Target, a NIPSNAP family protein from Leisingera: MLYDLRTYRCRPGTMRRQLDFYAEQGFDAQRRHLGEPLFYGSVETGDVNSYVHLWQYRDAADRQTRRAALYKDPDWLEYRTRGAAFGYQTEQHNTLLRPAAFWTPPHQD

Starting binder, a nanobody (VHH): QVQLVESGGGLVQAGGSLRLSCAASGFISSRAILAWYRQAPGKEREWVAAIYGYSGKIKYADSVKGRFTISRDNAKNTVYLQMNSLKPEDTAVYYCYVASRLLYWGQGTQVTVSA

The predicted pose of the binder on its target:
Amino acid sequence: MLYDLRTYRCRPGTMRRQLDFYAEQGFDAQRRHLGEPLFYGSVETGDVNSYVHLWQYRDAADRQTRRAALYKDPDWLEYRTRGAAFGYQTEQHNTLLRPAAFWTPPHQD
Amino acid sequence: QVQLVESGGGLVQAGGSLRLSCAASGFISSRAILAWYRQAPGKEREWVAAIYGYSGKIKYADSVKGRFTISRDNAKNTVYLQMNSLKPEDTAVYYCYVASRLLYWGQGTQVTVSA
């Protein structure tokens, strides 16, 4: 299993607008290709103008295949184009993670 | 572990109808995306229809809007694709697809629409 922890930063006062825009125009397209995220939420303390989301893949090849399909999706391309025009996001960072041998993700219900 | 098995494909004349079924074995999250894809010979696999479990929203590719209907029966753990007004251009292998934390694909079922 391979995990992708993504952190996106927004200009102060724009994070709610970014999340609303994503929910309306990006989330369905992203989920269609990447599946359901393990977590999606905003930072409560520290860098509070940030939000994080966590994705699960079988391996690096699976991640590459799903992401390639996402970037061919017209709805996703439109979301990205409109997002760039709004300019709410200022930085993106990701960390690829391997689970510890003793750990399995919680069952989703 | 989710296994998907499609059925209901076959040969049909243009203007006809078919109903595809996809039986799932194993748990499917109520928030998962359920979808159908198709692949014609020599072409890339393309998305056809989806049910988004988080929102309950249903979406179709433009090429099938008004002709195809996706549905699910949670009690039977089954996804359907009702295909009406079939055209020769709909000829393809149809794949069932489930997106949860991981992606699951069926083996495919052939649909052939004769002129």
């Amino acid at each position: 299993m391979l995990y992708d922890l993504r952190t996106y930063r927004c200009r102060p006062g724009t994070m709610r607008r970014q999340l609303d825009f994503y929910a309306e125009q990006g989330f369905d397209a992203q989920r269609r290709h990447l599946g359901e995220p393990l977590f999606y939420g905003s930072v409560e303390t520290g860098d509070v103008n940030s939000y994080v989301h966590l994705w699960q893949y079988r391996d690096a090849a699976d991640r590459q295949t799903r992401r390639a399909a996402l970037y061919k999706d017209p709805d996703w391309l439109e979301y990205r184009t409109r997002g760039a025009a709004f300019g709410y996001q200022t930085e993106q960072h990701n960390t690829l993670l391997r689970p510890a041998a003793f750990w399995t993700p919680p069952h989703q219900d | 572990q989710v296994q998907l098995v499609e059925s209901g494909g076959g040969l049909v004349q243009a203007g006809g109808s078919l109903r595809l079924s996809c039986a799932a074995s194993g748990f499917i999250s109520s928030r998962a995306i359920l979808a159908w894809y198709r692949q014609a010979p020599g072409k890339e696999r393309e998305w056809v229809a989806a049910i988004y479990g988080y929102s309950g929203k249903i979406k179709y590719a433009d090429s099938v809007k008004g002709r195809f209907t996706i549905s699910r029966d949670n009690a039977k753990n089954t996804v359907y694709l009702q295909m009406n007004s079939l055209k020769p251009e709909d000829t393809a292998v149809y794949y069932c697809y489930v997106a949860s934390r991981l992606l699951y694909w069926g083996q495919g079922t052939q649909v052939t629409v004769s002129a």

The site spans a helical stretch of the target carrying Asp28, Arg31 and Arg32, the adjoining Glu36, and a patch around Gln56, Arg58 and Arg66. The binder's CDR1 and CDR2 lie mainly against the helix, and CDR3 reaches the patch. Numbering is sequential along each chain and follows no antibody scheme. All structures and binding effects, however plausible, are computed rather than measured. Each variant is compared with the parent, the best design so far.

After Arg31Tyr in CDR1, the binder is predicted to hold the target more loosely than the parent does. The binder's arginine forms a salt bridge with target Glu36, and its backbone hydrogen-bonds to target Arg31. Tyrosine has no reliable pose, but losing the charge is a plausible cost.

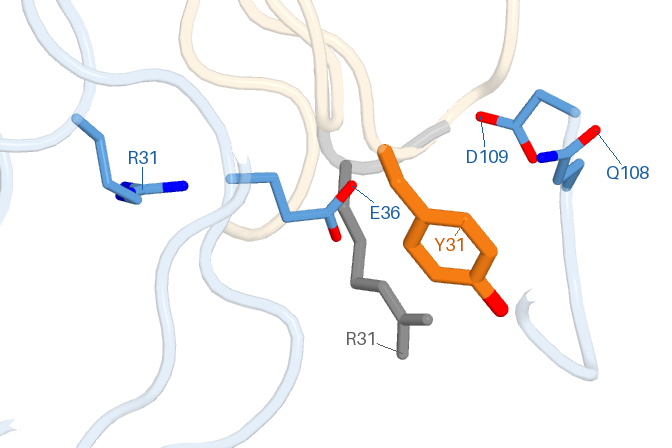
Arg31Tyr near target Arg31, Glu36, Gln108 and Asp109, with the old side chain gray, the new one orange and target residues blue. Here and below, any dashes link polar atoms that lie close in one sampled model; the text follows the consensus of the predictions, so the two can differ.

Predicted binding by the Leu103Phe variant trails the parent's by a wide margin. This CDR3 leucine rests against target Arg66 and makes a backbone hydrogen bond to target Arg58. The phenylalanine cannot be placed with confidence; its ring may be too bulky.

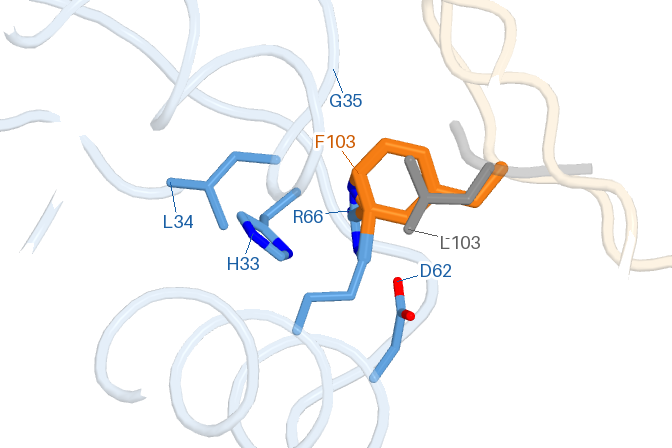
Leu103Phe with target His33, Asp62 and Arg66.

Variant Lys57Tyr is computed to bind more loosely than the parent. The CDR2 lysine pairs with target Asp28. Tyrosine's placement is uncertain, but a neutral ring cannot replace that salt bridge.

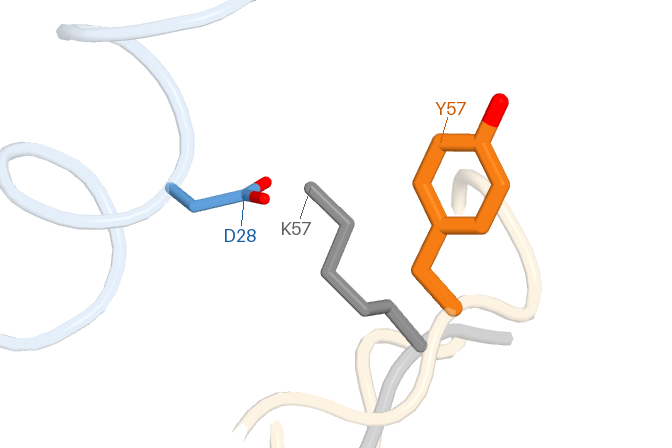
Lys57Tyr with target Asp28.

After Leu103Thr, the modelled binder grips more tightly than the parent. Threonine keeps both contacts, to target Arg58 and Arg66. Binder Ser29 now meets target Gln108, while binder Arg31, Ile33 and Tyr54 each lose a contact with the helix. These shifts do not explain the gain, though a smaller, partly polar side chain may suit the charged surroundings. This variant becomes the parent.

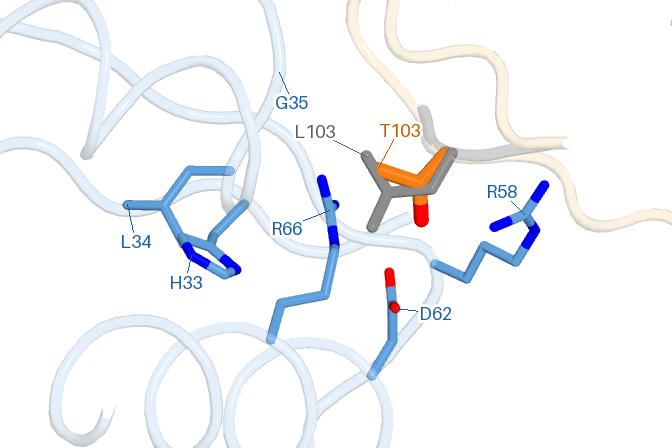
Leu103Thr with target Arg58, Asp62 and Arg66.

Predicted binding by the Tyr54Phe variant resembles the parent's. The CDR2 tyrosine only grazes target Arg31 and Glu36, and phenylalanine grazes just the arginine. The hydroxyl seems to add little, and the parent is unchanged.

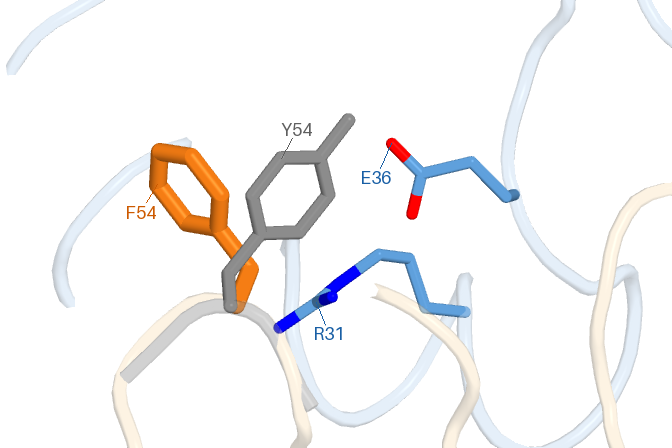
Tyr54Phe with target Arg31 and Glu36.

Variant Arg101Lys is expected to be far looser than the parent. The CDR3 arginine lies against target Leu38, Gln56 and Gln108 and hydrogen-bonds to the backbone of target Pro106. Lysine's position is unresolved. Since it keeps the charge, the reach and flat, hydrogen-bonding tip of arginine probably matter.

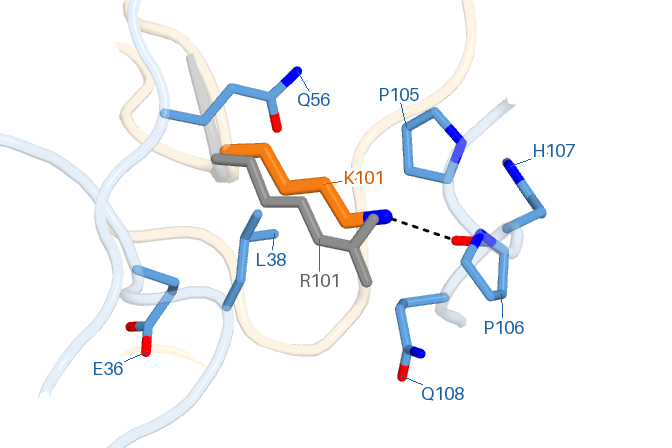
Arg101Lys with target Leu38, Gln56, Pro106 and Gln108.

After Ser100Arg in CDR3, the predicted hold is tighter than the parent's. The backbone-to-backbone hydrogen bond with target Glu36 persists, and the long, positive side chain adds a salt bridge to target Asp109, a likely source of the gain. Binder Tyr52 and Lys57 now approach target Arg31, the latter charge against like charge, and binder Ser29 leaves target Gln108. The mutation is carried forward.

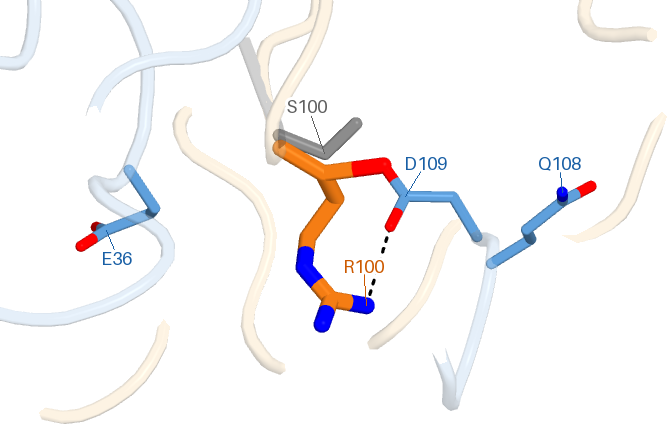
Ser100Arg with target Glu36, Gln108 and Asp109.

Computed binding by the Ile33Val variant falls behind the parent's. The CDR1 isoleucine leans on target Arg31, and valine touches both that residue and target Arg32. However, framework Tyr37 of the binder loses its hydrogen bonds to target Arg32 and His33. The shorter side chain may let the binder settle differently.

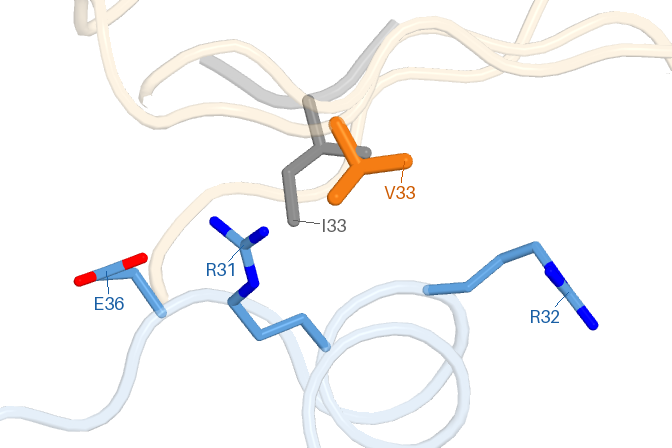
Ile33Val with target Arg31, Arg32 and Glu36.

Variant Thr103Ser is predicted to be much looser than the parent. Serine retains the contacts with target Arg58 and Arg66, while binder Ile33 gains target Gly35 and binder Tyr97 stops packing against target Arg32. Threonine's methyl group may help seat the loop.

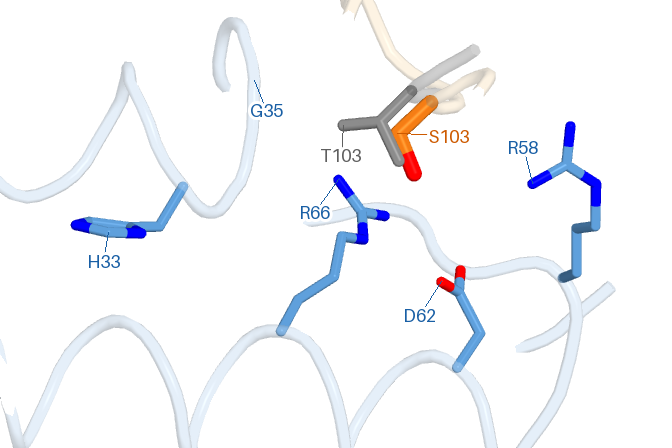
Thr103Ser with target Arg58, Asp62 and Arg66.

After Thr103Ile, the binder is expected to hold on more loosely than the parent does. The contacts with target Arg58 and Arg66 are unchanged and offer no explanation. Isoleucine branches as threonine does, so the smaller size or the hydroxyl of threonine may be what counts.

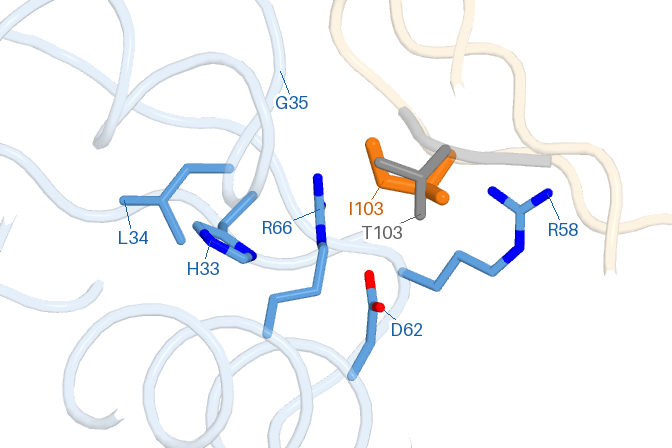
Thr103Ile with target Arg58, Asp62 and Arg66.

Predicted binding by the Tyr97Asp variant lags far behind the parent's. The CDR3 tyrosine packs against target Arg32 and hydrogen-bonds to its backbone, whereas aspartate hardly reaches it. Other contacts rearrange, and binder Glu44 loses its salt bridge to target Lys72. An opposite charge apparently cannot stand in for the ring's reach and surface.

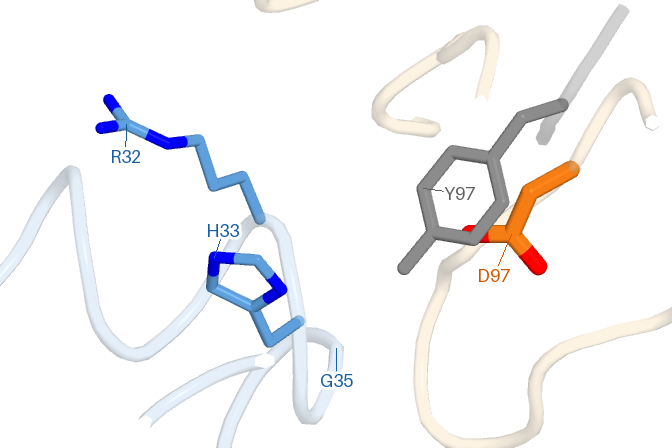
Tyr97Asp with target Arg32, His33 and Gly35.

Variant Leu102Ile is modelled as far looser than the parent. Both side chains sit against target Met1, Gln56, Tyr57 and Arg58, so the contacts do not account for the drop. Branching closer to the backbone may spoil the fit of this CDR3 residue.

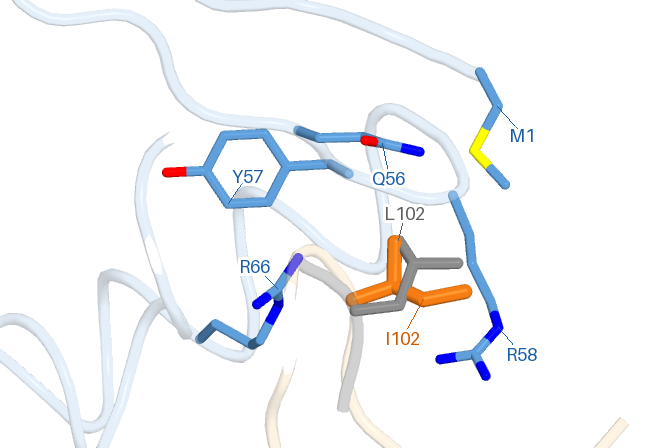
Leu102Ile with target Met1, Gln56, Tyr57 and Arg58.

After Tyr52Gly, the predicted hold is much looser than the parent's. This CDR2 tyrosine covers target Asp28, Arg31 and Arg32, hydrogen-bonding to Arg32 and to the Asp28 backbone. Glycine makes no lasting contact, and binder Tyr37 also loses part of its grip. New polar contacts elsewhere do not appear to compensate.

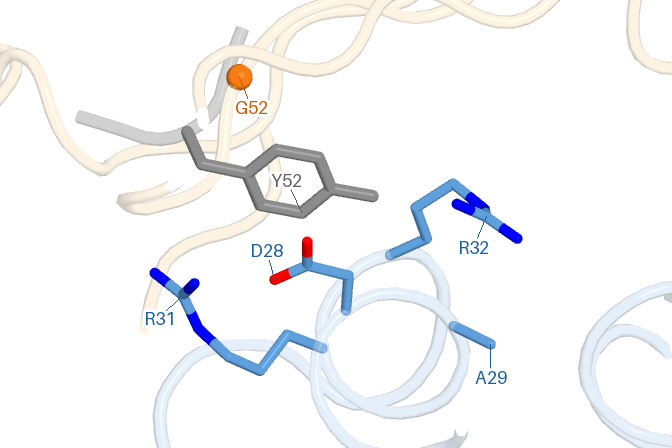
Tyr52Gly with target Asp28, Arg31 and Arg32.

Computed binding by Arg31Tyr, now made on the parent carrying Thr103 and Arg100, trails that parent's. Here arginine and tyrosine alike only brush target Glu36, so direct contacts leave the loss unexplained.

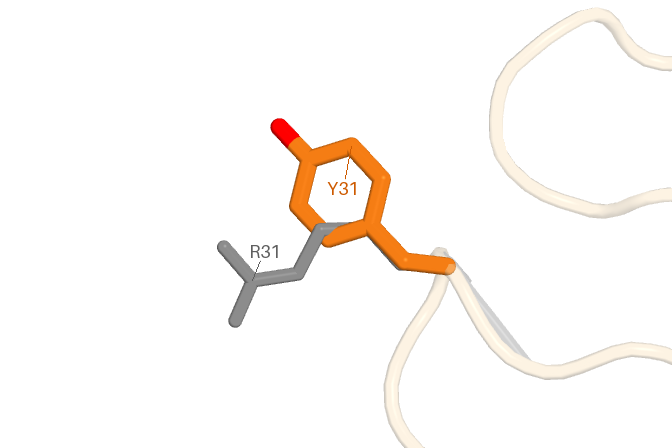
Arg31Tyr, with no target residue close enough to be drawn.

Variant Leu102Tyr is predicted to be far looser than the parent. Tyrosine keeps target Met1, Gln56 and Arg58 but loses target Tyr57. Together with the isoleucine result, this suggests a spot that is particular about leucine's shape.

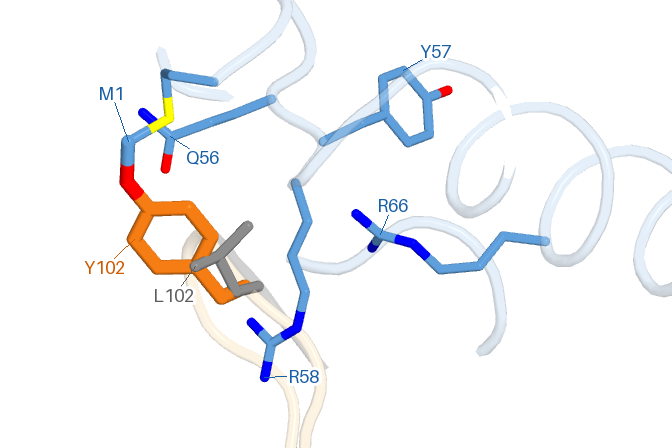
Leu102Tyr with target Met1, Gln56, Tyr57 and Arg58.

After Ser55Asp in CDR2, the binder is expected to hold the target more tightly than the parent does. Serine has no persistent contact, while aspartate forms a salt bridge with target Arg31. That attraction seems to outweigh the nearby like charge of target Asp28. This variant becomes the parent.

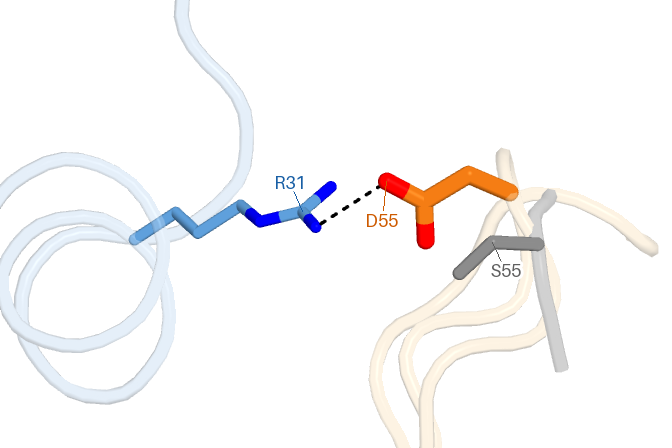
Ser55Asp with target Arg31.

Predicted binding by Thr103Ser on this new parent is far weaker than the parent's. Serine keeps target Arg58 and Arg66 and adds a hydrogen bond to target Asp62. Yet binder Tyr97 lets go of target Arg32, and binder Leu102 of target Tyr57, again consistent with the methyl group steadying CDR3.

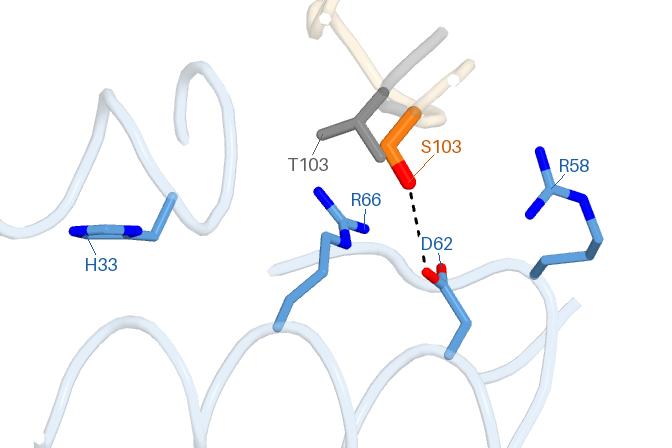
Thr103Ser with target Arg58, Asp62 and Arg66.

Variant Arg31Tyr, in the Asp55 background, is computed to be much looser than the parent. Arginine only skims target Glu36, while tyrosine settles against target Gln108 and Asp109, and binder Tyr37 loses its hydrogen bond to target His33. Across all three backgrounds, a positive charge near this acidic part of the target may help even without close contact.

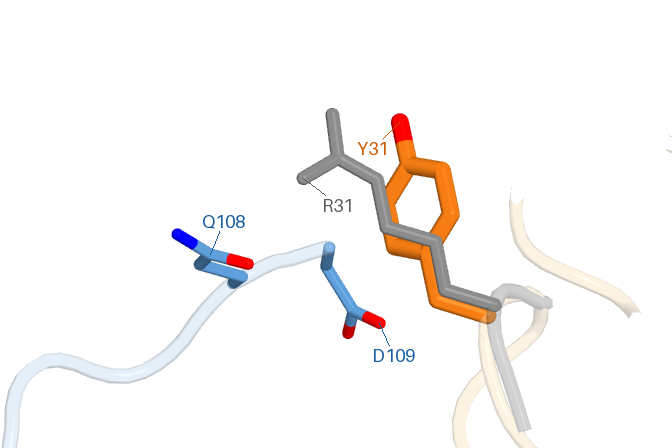
Arg31Tyr with target Gln108 and Asp109.

After Tyr52Ala, the predicted grip is far looser than the parent's. Alanine has no dependable pose, but like glycine it lacks the ring and hydroxyl that engage target Asp28, Arg31 and Arg32.

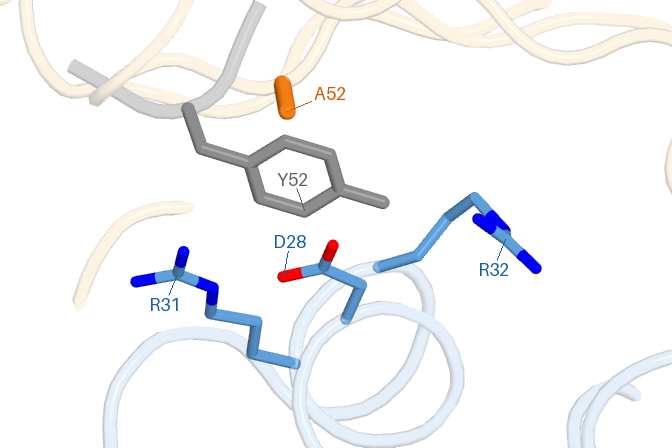
Tyr52Ala with target Asp28, Arg31 and Arg32.

The best design overall combines Leu103Thr, Ser100Arg and Ser55Asp. It is predicted to bind far better than the starting nanobody, with moderate confidence in the modelled interface.

Final binder: QVQLVESGGGLVQAGGSLRLSCAASGFISSRAILAWYRQAPGKEREWVAAIYGYDGKIKYADSVKGRFTISRDNAKNTVYLQMNSLKPEDTAVYYCYVARRLTYWGQGTQVTVSA

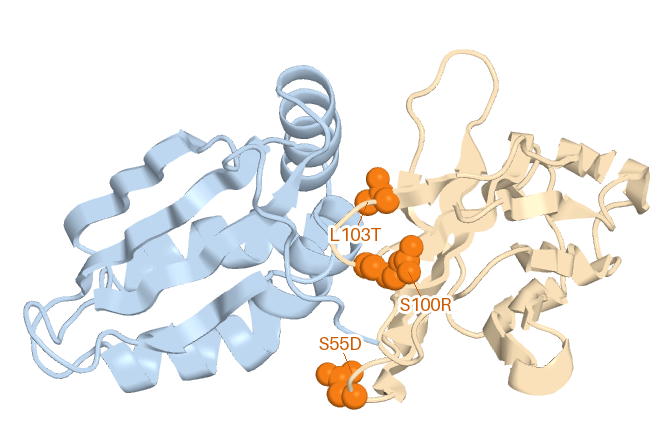
The final complex, with the target pale blue, the binder pale orange and the side chains that differ from the start as orange spheres.

The predictions favor a binder that grips the target's helix with tyrosines. Binder Tyr52 and Tyr97 both pack against target Arg32 and add hydrogen bonds, and short replacements are very costly. Framework Tyr37, Trp47 and Glu44 also contact the target, though none is varied here. Binder position 33 prefers isoleucine to valine, while position 54 accepts tyrosine or phenylalanine.

In CDR3, the predictions favor precise shapes: arginine at 101 reaching the backbone of target Pro106, leucine at 102 against target Met1 and Gln56 to Arg58, and threonine at 103 beside target Arg66. Even close substitutes are best avoided, including lysine at 101, isoleucine at 102 and serine at 103, as are bulky rings at 102 and 103.

Around this core, the predictions favor complementary charge: aspartate at binder position 55 for target Arg31, lysine at 57 for target Asp28, and arginine at 31 and 100 near target Glu36 and Asp109. The salt bridge from binder Arg100 is absent from the final model, so that pairing is less certain. Trading the positive side chain at binder position 31 or 57 for tyrosine is disfavored.